Engineer: The site on this actin depolymerizing factor from Paragonimus mixes greasy side chains, small polar ones and a lysine, spread over a helical face and nearby loops. How does a nanobody cover the nonpolar parts while satisfying the polar ones?
The target sequence is MASGIKANDHCFEVYNDIKRKRKYLYAIFKIVAADIVVDKTSDPGATFDDFFEDMKQRTESGCYAVLDFSAPGISGSHLVFTSWICDSLPVKTKMLYASSKDAFRRALDGIKFHIQASDLSEISLPSMTSAALVALNLHPIS
The starting nanobody, numbered sequentially rather than by an antibody scheme, is QVQLVESGGGLVQAGGSLRLSCAASGSTFIILITGWYRQAPGKQRELVAAIARNGITEYADSVKGRFTLSRDNAKNTVYLQMNSLKPEDTAVYYCNVDGVEEYWGQGTQVTVSS

The predicted pose of the binder on its target:
């Protein structure tokens, strides 16, 4: 019987480097054949704007990401899982990412909240801040 | 290598029903998505319905509410229940499996008379 899509060991190594060592601000993952693989890790000194631009560049391909998220009004930083599946992607591509999302996210222990984005505005700083506030049961800063 | 065997096509009056079957067999293969496509004369092949390994389904807008995709994992078989058939559904229906490699069935004719 054929197996489903699995994340390779390198994905978990990179995730643990973020979670335990804070080595990267974010990492981006993609599906290649039947595997989830690391596409990119953030450069030293990366910012949210660098993350947003990397996600924007993947509008035509889709991706997953893990980001060590922080924002004004939120104490500390928190690991967020993002599934970026633009509505305009080919149906098979959307199905592959949608079907693999929960298994991959659940294998990443320590994710605080997750975002399912079909539009680029849903991964903007304001939108992610709003999602973080809801997930953390906090009130928005006025 | 993978072999796909379609069955269940035929001639039916408008408003009728048909159930298509696609049985997959072969030595070793990785299947991530299984589905049905159709092609009417002079038209491009289009997606009708697809199901991912975890059960997520997608349907073409033109068939939503009328067609239902289901799967029997014990038999490696996917079914397309087609209800309320219209003449516009007339086409050759192809089973497709996709993953590391993509495979197509030979097709089964569905003809809906008015």
């Amino acid at each position: 019987m054929a197996s489903g899509i699995k994340a390779n060991d390198h994905c978990f190594e990179v995730y643990n480097d973020i979670k335990r060592k804070r080595k990267y601000l974010y990492a981006i993952f993609k599906i290649v054949a039947a595997d989830i693989v690391v596409d990119k890790t953030s450069d030293p000194g990366a910012t949210f704007d660098d993350f947003f631009e990397d996600m924007k560049q993947r509008t035509e391909s889709g991706c997953y990401a893990v980001l060590d998220f922080s924002a004004p009004g939120i104490s500390g930083s928190h690991l967020v899982f993002t599934s970026w599946i633009c509505d305009s992607l080919p149906v098979k591509t959307k199905m592959l990412y949608a079907s693999s999302k929960d298994a991959f996210r659940r294998a990443l222990d320590g994710i605080k909240f997750h975002i399912q984005a079909s539009d680029l505005s849903e991964i903007s700083l304001p939108s992610m801040t709003s999602a973080a506030l809801v997930a953390l049961n906090l009130h928005p800063i006025s | 290598q993978v072999q796909l065997v379609e069955s269940g096509g035929g001639l039916v009056q408008a408003g009728g029903s048909l159930r298509l079957s696609c049985a997959a067999s072969g030595s070793t293969f990785i299947i991530l998505i299984t589905g049905w496509y159709r092609q009417a004369p002079g038209k491009q092949r289009e997606l009708v319905a697809a199901i991912a390994r975890n059960g997520i389904t997608e349907y073409a807008d033109s068939v939503k509410g009328r067609f239902t995709l289901s799967r029997d994992n014990a038999k490696n078989t996917v079914y397309l229940q087609m209800n309320s058939l219209k003449p516009e559904d007339t086409a050759v229906y192809y089973c497709n499996v996709d993953g590391v490699e993509e495979y197509w069935g030979q097709g089964t004719q569905v003809t809906v008379s008015s």

Analyst: All structures and binding effects here are computed, and none has been tested experimentally. At the start, the nanobody's CDR1 lies against the target's N-terminal loop, A34 and the helix. CDR2 spans the helix from V91 to S99, and CDR3 meets target K92.

Engineer: The first trial is N54D in CDR2. The binder's N54 rests against target S99 and hydrogen-bonds to its backbone.

Analyst: It is predicted to be damaging, so the start remains the working design. The variant has no reliable placement on the target. Aspartate adds charge and lacks asparagine's hydrogen-bond donor, which may matter in these surroundings.

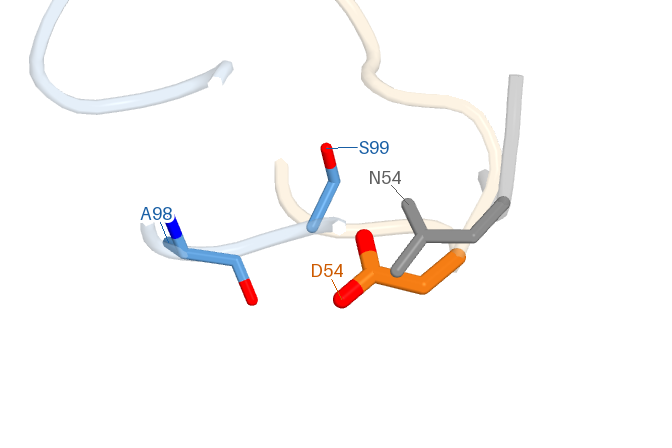
N54D beside target A98 and S99, with the old side chain gray, the new one orange and target residues blue. Dashes in these pictures mark polar contacts in a single prediction; some don't hold up in repeat predictions, and the text doesn't count them.

Engineer: What about A52L+N54F? Binder A52 only grazes target M95 and S99, while N54 has that backbone bond.

Analyst: The pair underperforms in silico and is dropped. Again the binding arrangement is uncertain. Crowding from larger side chains or loss of the hydrogen bond could be responsible, but the two swaps cannot be separated.

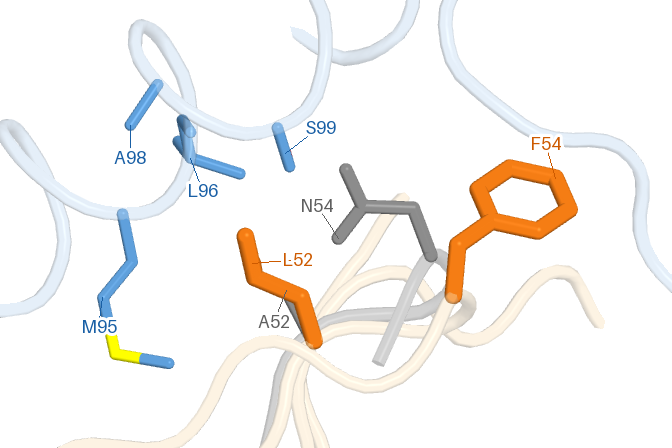
A52L+N54F laid onto the earlier design's pose, near target M95, L96, A98 and S99.

Engineer: In CDR1, I30 leans on target A34. How does I30L fare?

Analyst: It is predicted to be tolerated, with no clear gain, so I30 stays. Leucine makes no lasting contact with the target, which suggests that the touch on A34 contributes little.

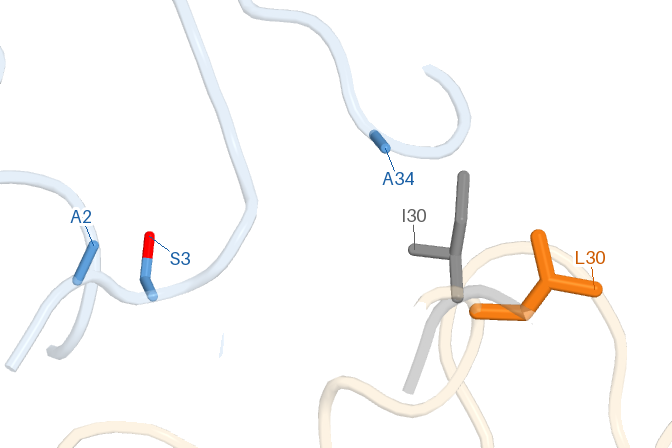
I30L with target A2, S3 and A34.

Engineer: Binder I56, in CDR2, lies against target A98 and S99. What does I56V do?

Analyst: That variant is expected to be a weaker binder and is set aside. Its position on the target is poorly defined. Valine is one carbon smaller and may fall short of the helix.

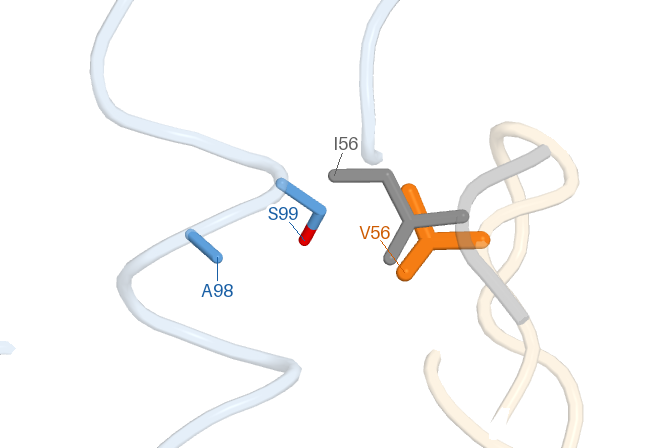
I56V near target A98 and S99.

Engineer: And R53F? This CDR2 arginine contacts target S3.

Analyst: It outperforms the start in silico and becomes the working design. F53 sits against target G4, I5 and S99, linking the N-terminal loop to the helix. A flat, uncharged ring probably suits the exposed glycine backbone and neighboring isoleucine better than a flexible cation.

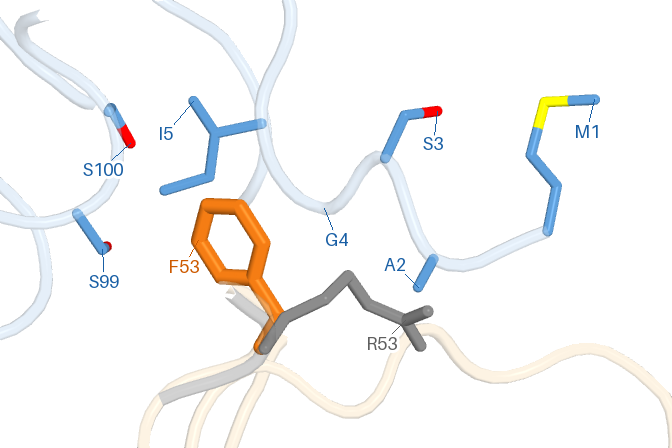
R53F among target M1, A2, S3, G4, I5, S99 and S100.

Engineer: Now I56L, at the isoleucine that touches target A98 and S99.

Analyst: The swap is predicted to be advantageous and is carried forward. L56 makes its main contact with target M95. Leucine branches farther from the backbone than isoleucine or valine, which may help it reach the methionine.

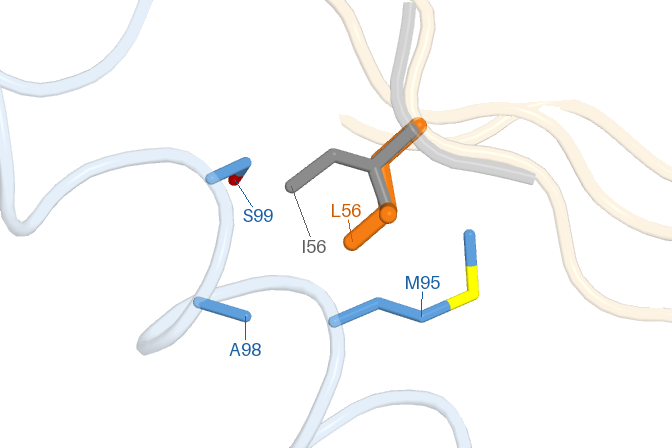
I56L with target M95, A98 and S99.

Engineer: Binder A50, also in CDR2, touches that same M95. What happens with A50S?

Analyst: It underperforms, according to the predictions, and alanine stays. Serine still meets M95, but binder L56 loses its contact there, and binder Y37 no longer presses against target K92. A hydroxyl may be costly to bury beside methionine and could unsettle its neighbors.

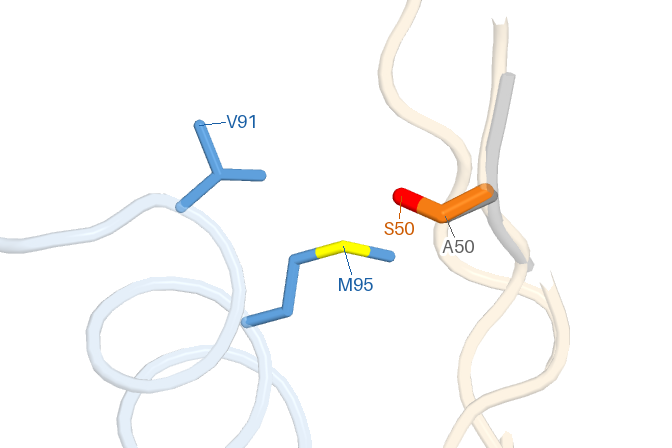
A50S near target V91 and M95.

Engineer: In CDR3, E102 forms a salt bridge with target K92. What about E102R?

Analyst: The expectation is a weaker binder, so the working design keeps glutamate. Arginine puts a positive charge close to the lysine, most likely turning attraction into repulsion.

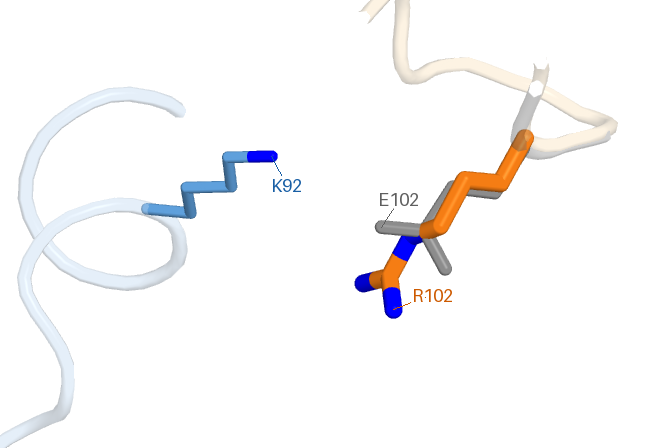
E102R beside target K92.

Engineer: F53R restores the original residue where the ring now contacts target G4 and S99. How does that compare?

Analyst: The reversal is predicted to be damaging, and F53 stays. Arginine touches S3 and G4 but misses S99, and binder I31 loses a contact with target M1. This supports the idea that the position works best by spanning loop and helix.

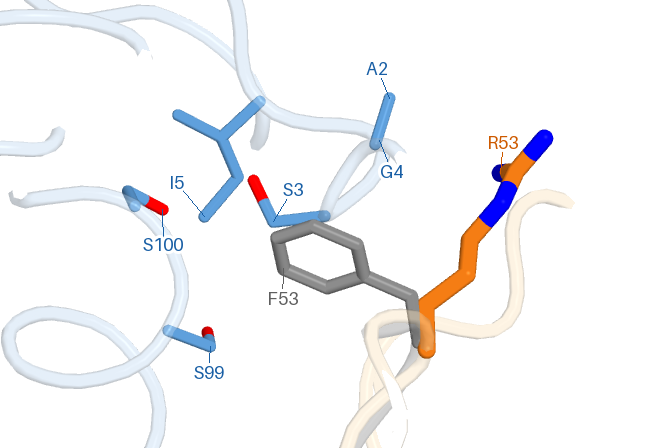
F53R with target A2, S3, G4, I5, S99 and S100.

Engineer: Binder N96, in CDR3, hydrogen-bonds to target K92. What does N96S give?

Analyst: It underperforms in silico and is not kept. Serine still bonds to K92, yet binder I31 loses target M1 and binder L56 loses target M95. The shorter side chain may shift how the nanobody sits, though the local contacts do not explain the result.

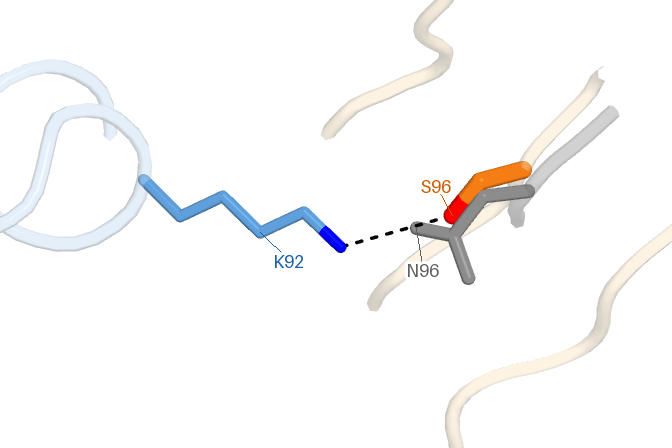
N96S beside target K92.

Engineer: Next is F29S+T57L. F29 in CDR1 just brushes target M1, and T57 in CDR2 has no persistent target contact.

Analyst: Together they are predicted to be advantageous, and both enter the working design. Neither new residue holds a contact with the target, so the interface offers no direct explanation. An effect on loop shape is possible, but neither swap can be credited alone.

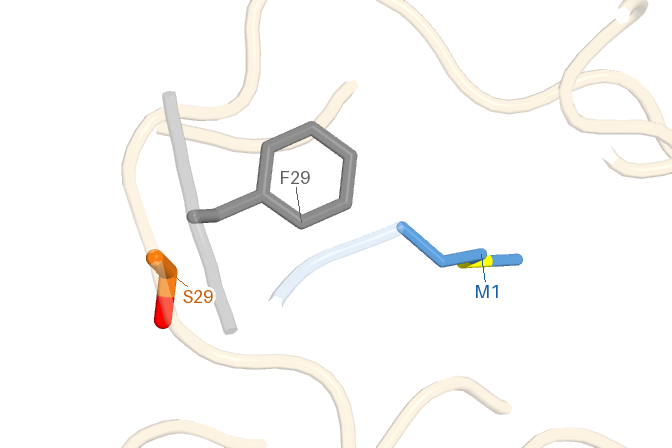
F29S near target M1.

Engineer: How about I30S+N54D+E58S? Binder I30 touches target A34, N54 bonds to the S99 backbone, and E58 in CDR2 lies across V91 and M95.

Analyst: This combination is expected to be a stronger binder, and all three are carried forward. S30 grazes target A2, D54 touches and hydrogen-bonds to S99, and S58 retains M95. Binder I31 gains a backbone-to-backbone hydrogen bond with A2, while framework R71 reaches M1. Binder Y37 trades packing against K92 for a hydrogen bond, I33 loses M95, and L56 loses a contact with A98.

The gain may come from better seating of the target's N-terminus, or from removing a charge beside a nonpolar patch. N54D was unfavorable alone in the starting design, so either its effect depends on context or the other swaps outweigh it.

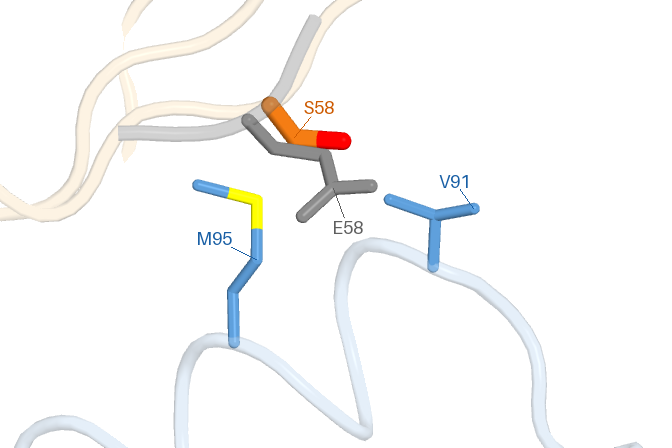
E58S with target V91 and M95.

Engineer: Then comes S29L+S30G+S58T. Binder S29 skims target M1, A2 and S3, S30 grazes A2, and S58 contacts M95.

Analyst: The set underperforms in silico, so the serines stay. L29 meets M1, G30 has no consistent contact, and T58 keeps M95. Binder I33 and Y37 regain packing against M95 and K92 respectively, but the I31 backbone bond to A2 and the R71 contact with M1 disappear. Losing that hold on the N-terminus may outweigh the added packing, though no single swap can be blamed.

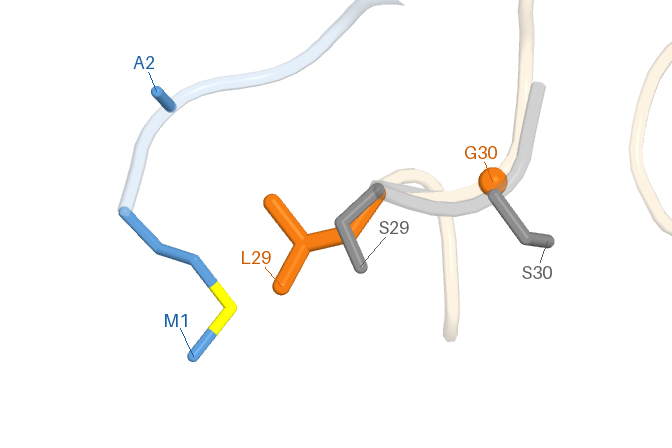
S29L+S30G near target M1 and A2.

Engineer: What of F53Y+S58W? F53 covers target G4, I5 and S99, and S58 touches M95.

Analyst: The pair outperforms the working design in silico and replaces it. Y53 keeps the ring's contacts and adds a hydrogen bond to target S100. W58 spreads over V91 and M95, and V100 in the binder's CDR3 picks up target A33. Both the new polar bond and the broad nonpolar cover plausibly help, but their shares are unknown.

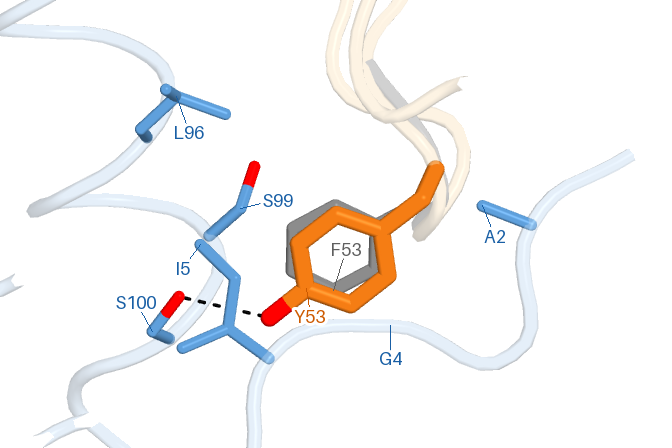
F53Y among target A2, G4, I5, L96, S99 and S100.

Engineer: Binder I33, in CDR1, rests against target K92 and L96. What does I33T change?

Analyst: It is predicted to be tolerated without a clear advantage, so isoleucine stays. Threonine keeps L96 but loses K92, while binder L32 and Y53 gain contact with L96. Those neighbors may compensate for the smaller side chain.

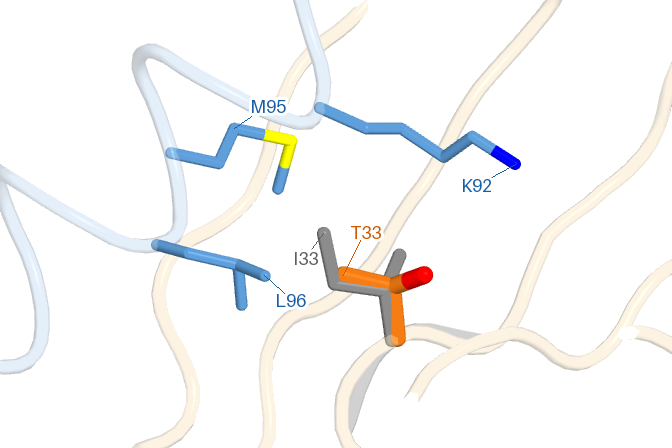
I33T with target K92, M95 and L96.

Engineer: And I31F? The backbone of this CDR1 isoleucine bonds to that of target A2.

Analyst: Predicted binding is about unchanged, and the working design keeps I31. Phenylalanine only brushes M1 and A2, without the backbone bond. Binder L32 gains packing against target L96, as Y37 does against K92, which may offset the loss.

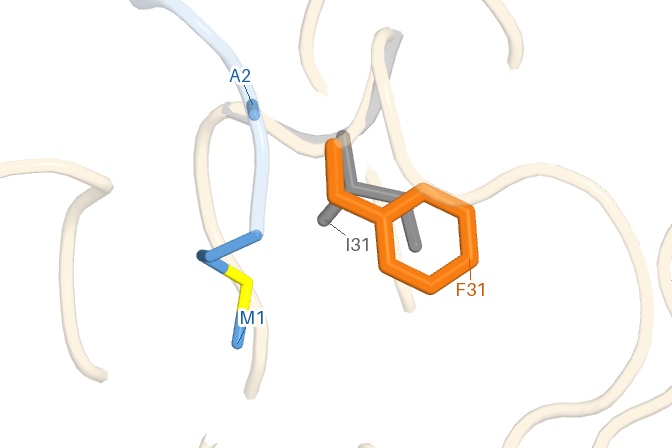
I31F near target M1 and A2.

Engineer: What about S29A+Y53H? Binder S29 lightly touches target M1, A2 and S3, while Y53 covers G4, I5 and S99 and bonds to S100.

Analyst: This is expected to be a weaker binder, and neither swap is kept. A29 grazes S3. H53 touches G4 and hydrogen-bonds to S99, but misses I5 and S100. Binder D54 loses its own bond to S99 and V100 loses target A33, although L32 gains target L96. The smaller ring may fill the site poorly and compete with D54, but S29A could also contribute.

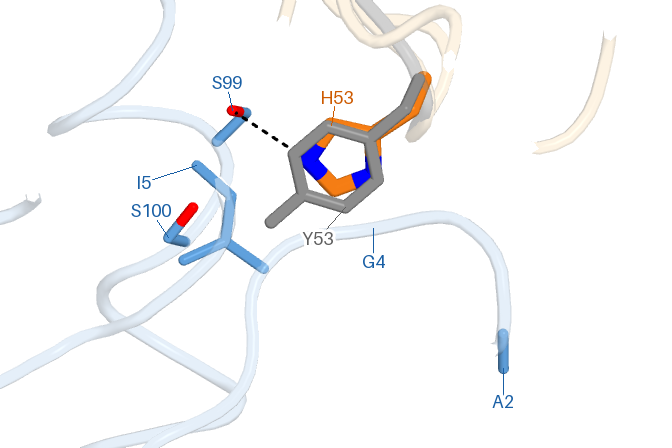
Y53H with target A2, G4, I5, S99 and S100.

Engineer: Which design comes out best overall?

Analyst: The one reached with F53Y+S58W. Relative to the start it carries F29S+I30S+R53Y+N54D+I56L+T57L+E58W. It is predicted to be a far stronger binder, with a confidently modeled interface.
Its sequence is QVQLVESGGGLVQAGGSLRLSCAASGSTSSILITGWYRQAPGKQRELVAAIAYDGLLWYADSVKGRFTLSRDNAKNTVYLQMNSLKPEDTAVYYCNVDGVEEYWGQGTQVTVSS

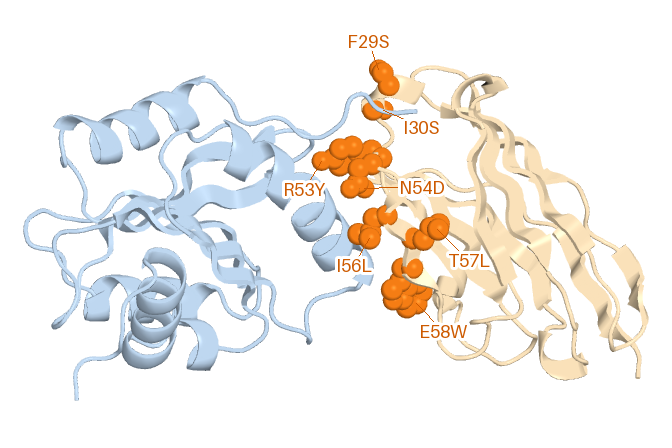
The final complex, with the target pale blue, the binder pale orange and side chains that differ from the start as orange spheres.

Engineer: So what does this target want from a binder?

Analyst: The predictions favor acidic and hydrogen-bonding partners around target K92, supplied by binder D98, E102, N96 and Y37. They favor nonpolar cover over target V91 and M95, from framework L47, a small A50, L56 and a broad W58. At binder position 53 they favor a large aromatic ring spanning target G4, I5 and S99, with tyrosine also reaching S100 and D54 bonding to S99 alongside.

Around the loops, binder L32 covers target G4, I5 and A34, and V100 covers A33 and A34. The backbone of binder I31 holds target A2, while R71 and N76 meet M1. Binder positions 30, 31 and 33 appear to allow some variation.

The predictions argue against positive charge at binder positions 53 and 102, serine at 50 or 96, and valine at 56. Changes at 54 call for caution, since aspartate is favored only together with other swaps.